# Designing a minibinder for an NTF2-related export protein

The target is an NTF2-related export protein from Protostomia, possibly a single domain of it.

Target sequence: MNPNFQNIGTAFTTAYYQAFDSCANGDERGVKISQFYHPDALLIFEDDQKQGKEAICEKIRSLPFQQVQHVITKTDCQPTLDGGVLIMVLGQLQADQDKPLGFSHVFQLRPEAGGTFFIMHEIFRLAVFNFAA

Starting binder sequence: NKIKKMLRDFFGLSDEEAEDIAETAIAVAEDVREDAKEQGKSKEEIKEIIRQVAGMMMNMMKAANGDDLDDDDFDKLYEFLLSIAQ

Every structure and change in binding described here is a computational prediction, not an experimental observation.

## The binder's helix 2 and the loop after it

Does the K41L mutant lose predicted affinity for the target?

Prediction: Yes, affinity is lost, and the starting design remains the current lead. The binder's loop residue K41 hydrogen-bonds to target N4 and the backbone of target P3. Leucine cannot make such bonds, but the mutant has no reliable modelled pose, so the cause is uncertain.

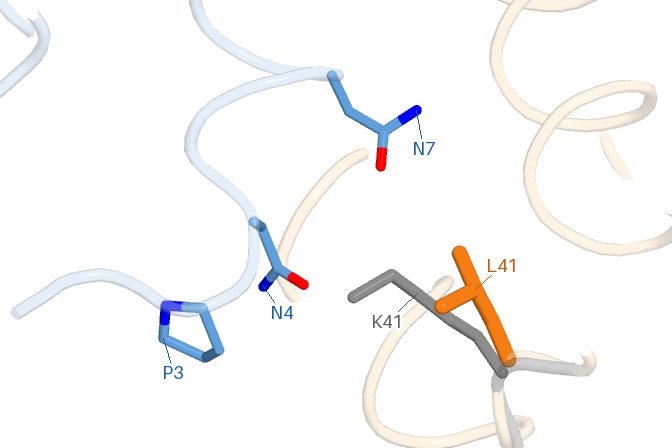
K41L laid onto the earlier design's pose near target P3, N4 and N7, with the old side chain gray, the new one orange and target residues blue. These views use one predicted model apiece and draw its polar contacts as dashes; the text counts only contacts that most of the models share.

How does combining D35M and Q39N, both in helix 2, alter the interaction?

Prediction: It is essentially unaltered, and neither replacement is kept. Both original residues only graze target Q6 and N7. M35 packs against that pair, while N39 makes no lasting contact. Binder K41 and N59 also lose their hydrogen bonds to the target, so those bonds look dispensable.

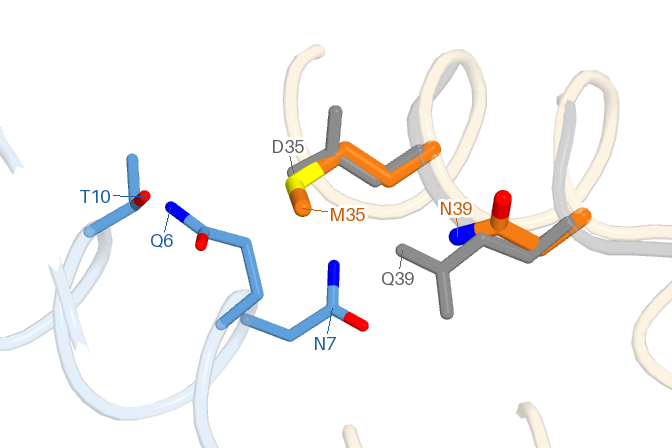
D35M and Q39N beside target Q6, N7 and T10.

Would swapping the current lead for the D31G mutant improve our hit?

Prediction: No, it is a lateral change, and D31 stays. This helix 2 aspartate rests against target T10, whereas glycine only brushes target N7. Binder T24 loses contact with target Q18, and the backbone of binder G55 gains a hydrogen bond to target T116. The D31 side chain seems to contribute little.

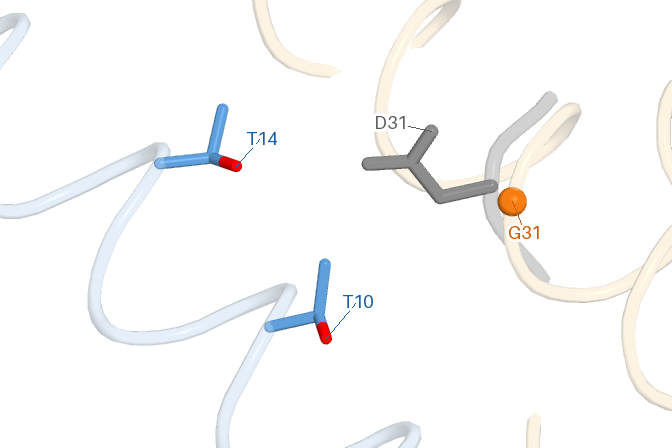
D31G with target T10 and T14.

## The surface around target A11

How does a mutant with K41L, Q52M and M56F compare with the current lead?

Prediction: It falls far short and is dropped. In helix 3, Q52 hydrogen-bonds to target N2 and packs against target I8 and F117, while M56 lies on target A11, F12 and F117. The mutant has no dependable pose. It fares worse than K41L alone, suggesting further harm from lost polarity at 52, a bulky ring at 56, or both.

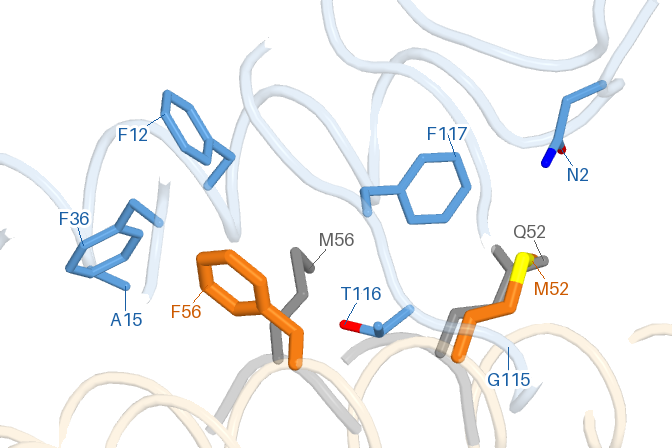
Q52M and M56F among target N2, F12, A15, F36 and G115 to F117.

Can I order T24V without worrying about losing binding?

Prediction: Yes, binding should improve, and this mutant becomes the current lead. T24, in helix 2, packs against target A15 and Q18. Valine has a similar shape with a methyl in place of the hydroxyl, and it also contacts target T14, so this spot probably prefers a small nonpolar group. Binder D20 gains a hydrogen bond to target Q18, although binder D31 and K41 lose their contacts.

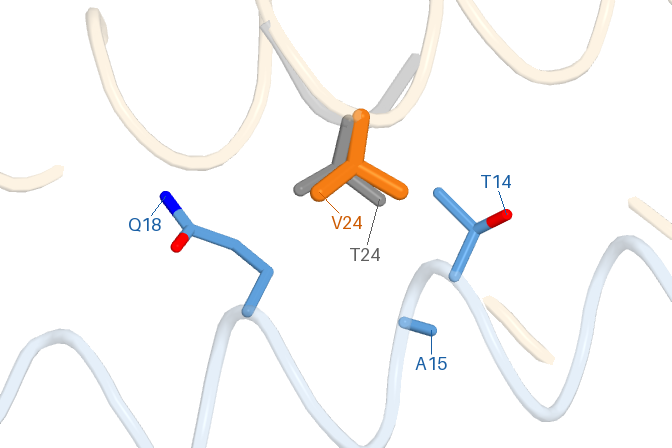
T24V against target T14, A15 and Q18.

V53H: keep or toss, binding-wise?

Prediction: Toss; binding worsens sharply. V53, in helix 3, sits against target A11, whose tiny side chain lets the helices approach closely. A larger, polar histidine may not fit there, though the mutant yields no trustworthy pose to confirm this.

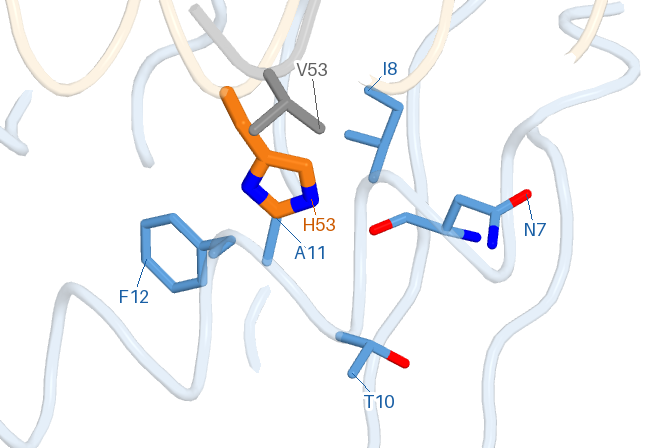
V53H laid onto the earlier design's pose near target N7, I8, A11 and F12.

Does the mutant with E48D and M56I, both in helix 3, lose predicted affinity?

Prediction: No, it gains a great deal and becomes the current lead. E48 hardly reaches target N4, but D48 hydrogen-bonds to it. I56 covers the same target residues as methionine (I8, A11, F12 and F117), and its less flexible, branched side chain may fit this hydrophobic patch more snugly. Binder N59 also gains a hydrogen bond to the backbone of target F117. Neither replacement is tried alone, so the credit cannot be divided.

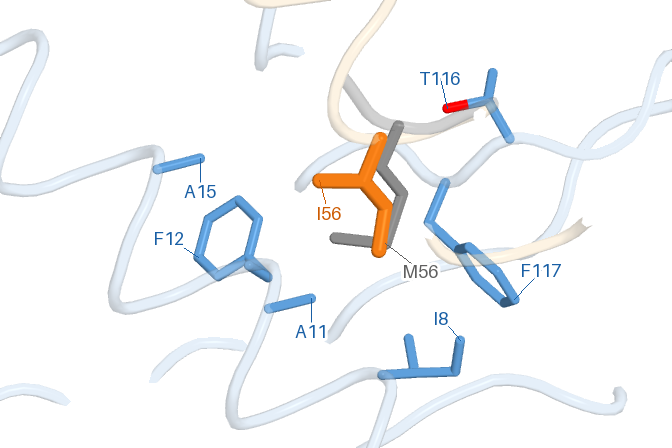
M56I against target I8, A11, F12 and F117.

## Along the target's first helix

How does I49V alter the interaction with the target?

Prediction: It leaves the interaction about the same, and I49 stays. Either side chain at this helix 3 position packs against target N4 and N7, so the extra carbon appears unnecessary. Nearby, the hydrogen bond to target N7 passes from binder D35 to D31.

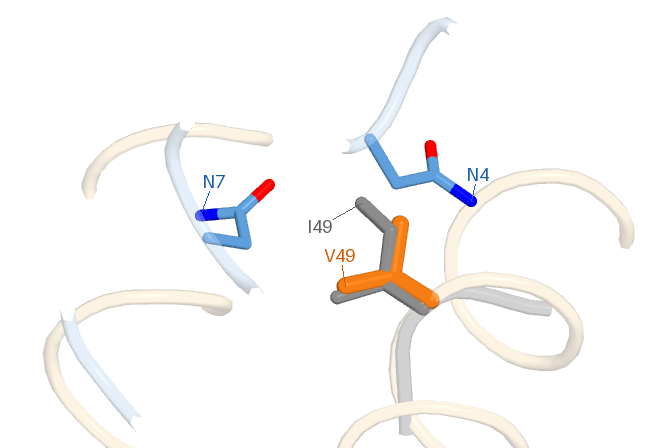
I49V beside target N4 and N7.

Would swapping the current lead for a mutant with V24Y and K62Y improve our hit?

Prediction: No, it is a large setback, and both are discarded. Y24 hydrogen-bonds to the backbone of target A11 but loses valine's contact with target Q18. Binder D20 also lets go of Q18, and binder V28 of target T14. In helix 3, Y62 packs against target Q35 as lysine does. The losses suggest that a ring crowds position 24, but Y62 may share the blame.

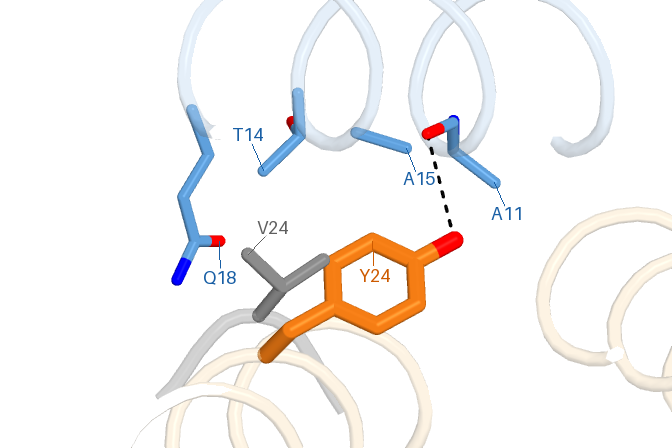
V24Y with target A11, T14, A15 and Q18.

How does a mutant with D48T and I49K compare with the current lead?

Prediction: It falls well short and is set aside. T48 loses aspartate's hydrogen bond to target N4. K49 hydrogen-bonds to target N4 and N7 but gives up isoleucine's packing against N7, and binder V28 leaves target T14. Placing a charge at a formerly nonpolar contact may cost more than the new bonds return, although neither replacement is isolated.

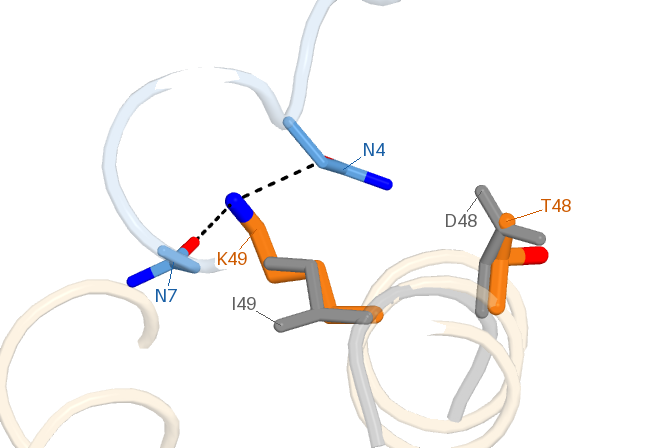
D48T and I49K near target N4 and N7.

## The binder's helix 3 near target Q35

Can I order A63L without worrying about losing binding?

Prediction: No, binding likely drops, so A63 stays. Leucine touches the same target residues as alanine, K32 and Q35. Elsewhere along helix 3, binder Q52, M60 and K62 lose their packing against target F117, Q18 and Q35, respectively. Leucine's shape may nudge the helix out of place.

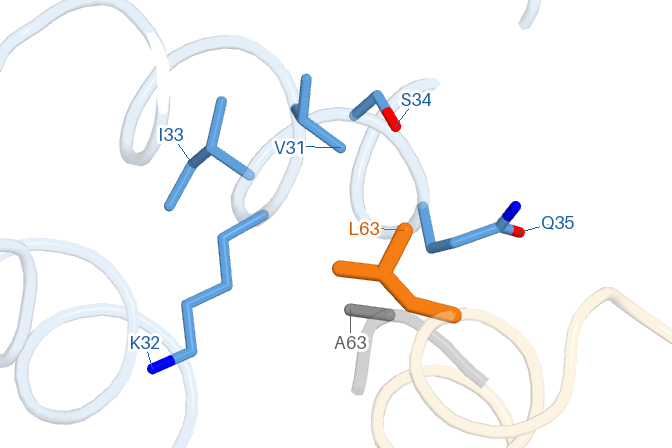
A63L beside target V31 to Q35.

V28A with N59I and K62A: keep or toss?

Prediction: Toss; binding worsens. In helix 2, V28 packs against target A11 and T14, whereas alanine scarcely reaches A11. I59 keeps asparagine's contact with target Q35 and trades its hydrogen bonds to target T116 and F117 for packing against target F36 and F118. A62 still touches Q35. Shortening the side chains at 28 and 62 may leave gaps, but this mutant cannot single out a cause.

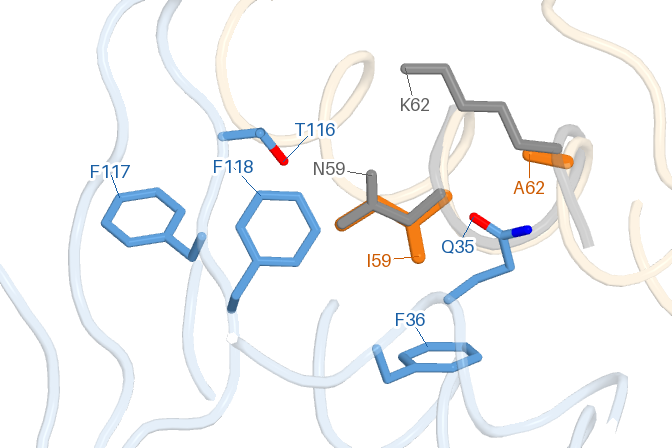
N59I and K62A near target Q35, F36 and T116 to F118.

Does a mutant with N1S, E16K and N59I lose predicted affinity?

Prediction: No, it gains affinity, and all three replacements enter the current lead. Binder position 1, at the chain's tip, makes no stable contact before or after. In helix 2, K16 just grazes target S22, while E16 has no steady partner. I59 again exchanges hydrogen bonds for packing against target F36 and F118. That hydrophobic contact is the likeliest source of the gain, though it is not isolated, and it suggests that the previous setback comes from V28A, K62A or the combination.

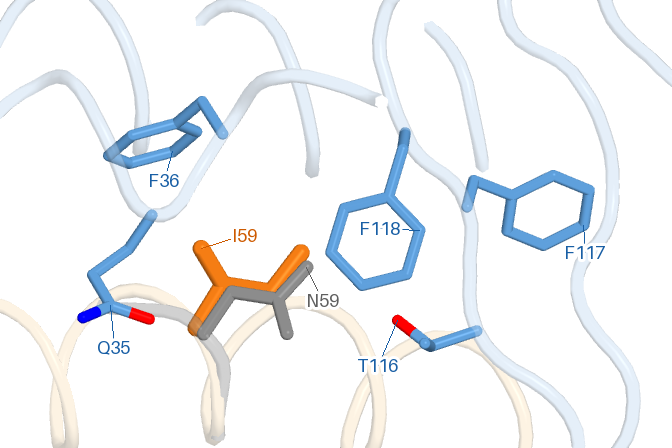
N59I with target Q35, F36 and T116 to F118.

## The two ends of the interface

How do V28A, D35S and I49V together alter the interaction?

Prediction: It is about unaltered, and none is carried forward. A28 again gives up most of valine's packing, S35 preserves aspartate's hydrogen bond to target N7, and V49 retains the contacts with target N4 and N7. Binder D31 and K41 gain hydrogen bonds, while binder D48 loses its bond and V53 leaves target A11. Since V28A is tolerated here, suspicion for the earlier setback shifts toward K62A, without proof.

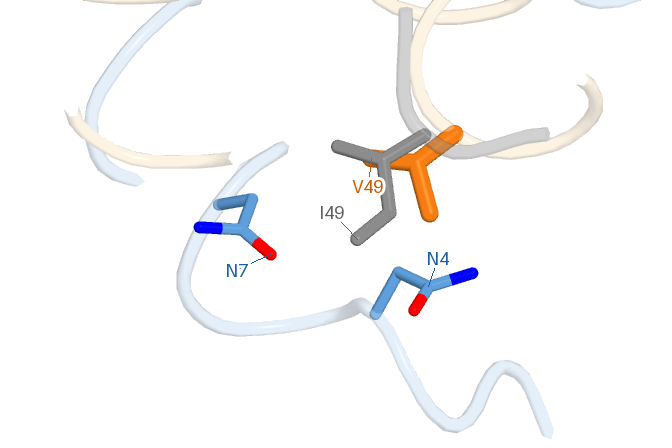
I49V next to target N4 and N7.

Would swapping the current lead for a mutant with A63I and D73E improve our hit?

Prediction: Yes, it is an improvement and becomes the current lead. I63 keeps alanine's contacts with target K32 and Q35 and extends to target F36, although binder I59 loses target F118. Position 73, in helix 4, has no steady contact either way, making I63 the more probable contributor. Isoleucine branches nearer the backbone than leucine, which may explain why it reaches F36. The neighboring binder residue I59, absent from the leucine mutant, could also matter.

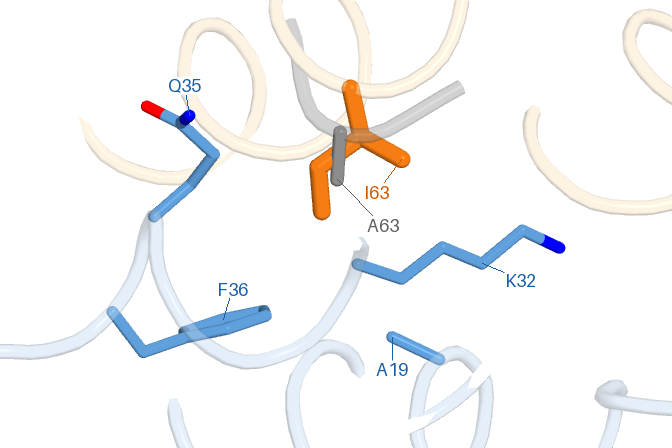
A63I among target A19, K32, Q35 and F36.

How does a mutant with A27K and D31N, both in helix 2, compare with the current lead?

Prediction: It matches closely and is not adopted. K27 reaches target T14, which alanine does not steadily touch. D31 only brushes target N7 and T10, and N31 only T10. An added contact along this edge apparently brings little.

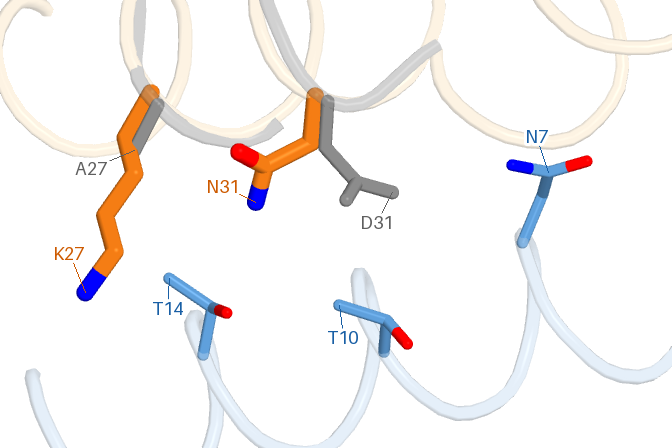
A27K and D31N near target N7, T10 and T14.

Can I order D48N with K62R without worrying about losing binding?

Prediction: Yes, binding should hold steady, but the current lead stays. D48 now only skims target N4, as does N48. R62 keeps lysine's packing against target Q35 and adds a salt bridge to target E112, while binder I56 loses target I8. That loss may offset the bridge, or competition from water may make the bridge worth little.

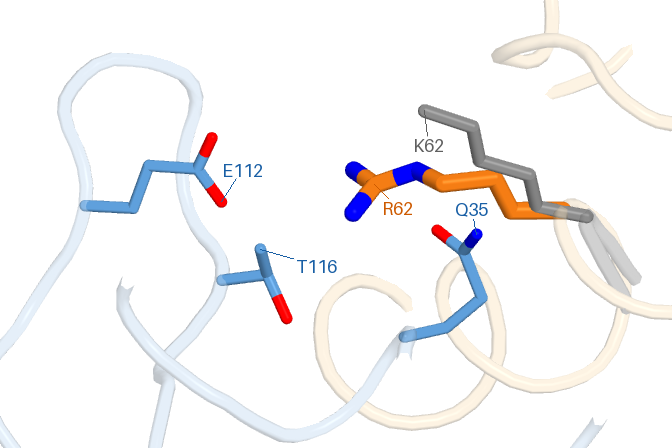
K62R with target Q35, E112 and T116.

## What the target wants from a binder

The best design carries N1S, E16K, T24V, E48D, M56I, N59I, A63I and D73E. It is predicted to bind far better than the starting design, with a confidently modelled interface.

Final binder sequence: SKIKKMLRDFFGLSDKEAEDIAEVAIAVAEDVREDAKEQGKSKEEIKDIIRQVAGIMMIMMKIANGDDLDDDEFDKLYEFLLSIAQ

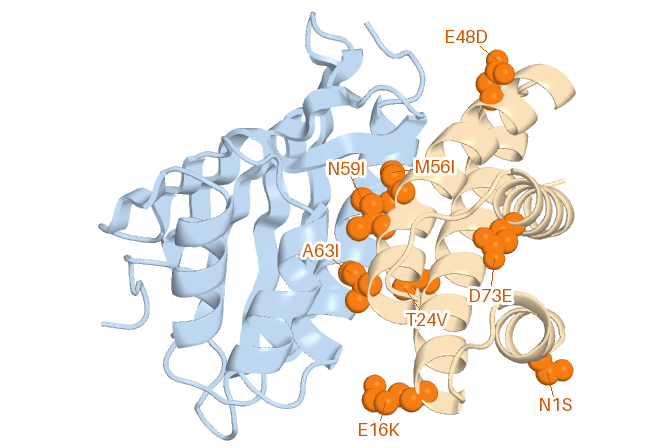
The final complex, with the target pale blue, the binder pale orange and the side chains that differ from the start as orange spheres.

The predictions favor compact, branched hydrophobic side chains along binder helices 2 and 3. V24 lies against target T14, A15 and Q18, V53 against target A11, and I56 against target I8, A11, F12 and F117. I59 and I63 cover target Q35 and F36. Binder position 49 accepts isoleucine or valine, and position 62 suits a long, basic side chain.

Polar groups surround this core: binder D20 hydrogen-bonds to target Q18, Q52 to target N2, D35 and K41 to target N7, and the G55 backbone to target T116. Several such bonds come and go with little predicted effect, and binder positions 27, 31, 35 and 39 appear tolerant.

The predictions disfavor histidine at binder position 53 and leucine at 41 or 63. Evidence from combined replacements also warns against aromatic rings at 24 and 56, lysine at 49 and alanine at 62. Overall, they favor a close nonpolar fit over added bulk or extra hydrogen bonds.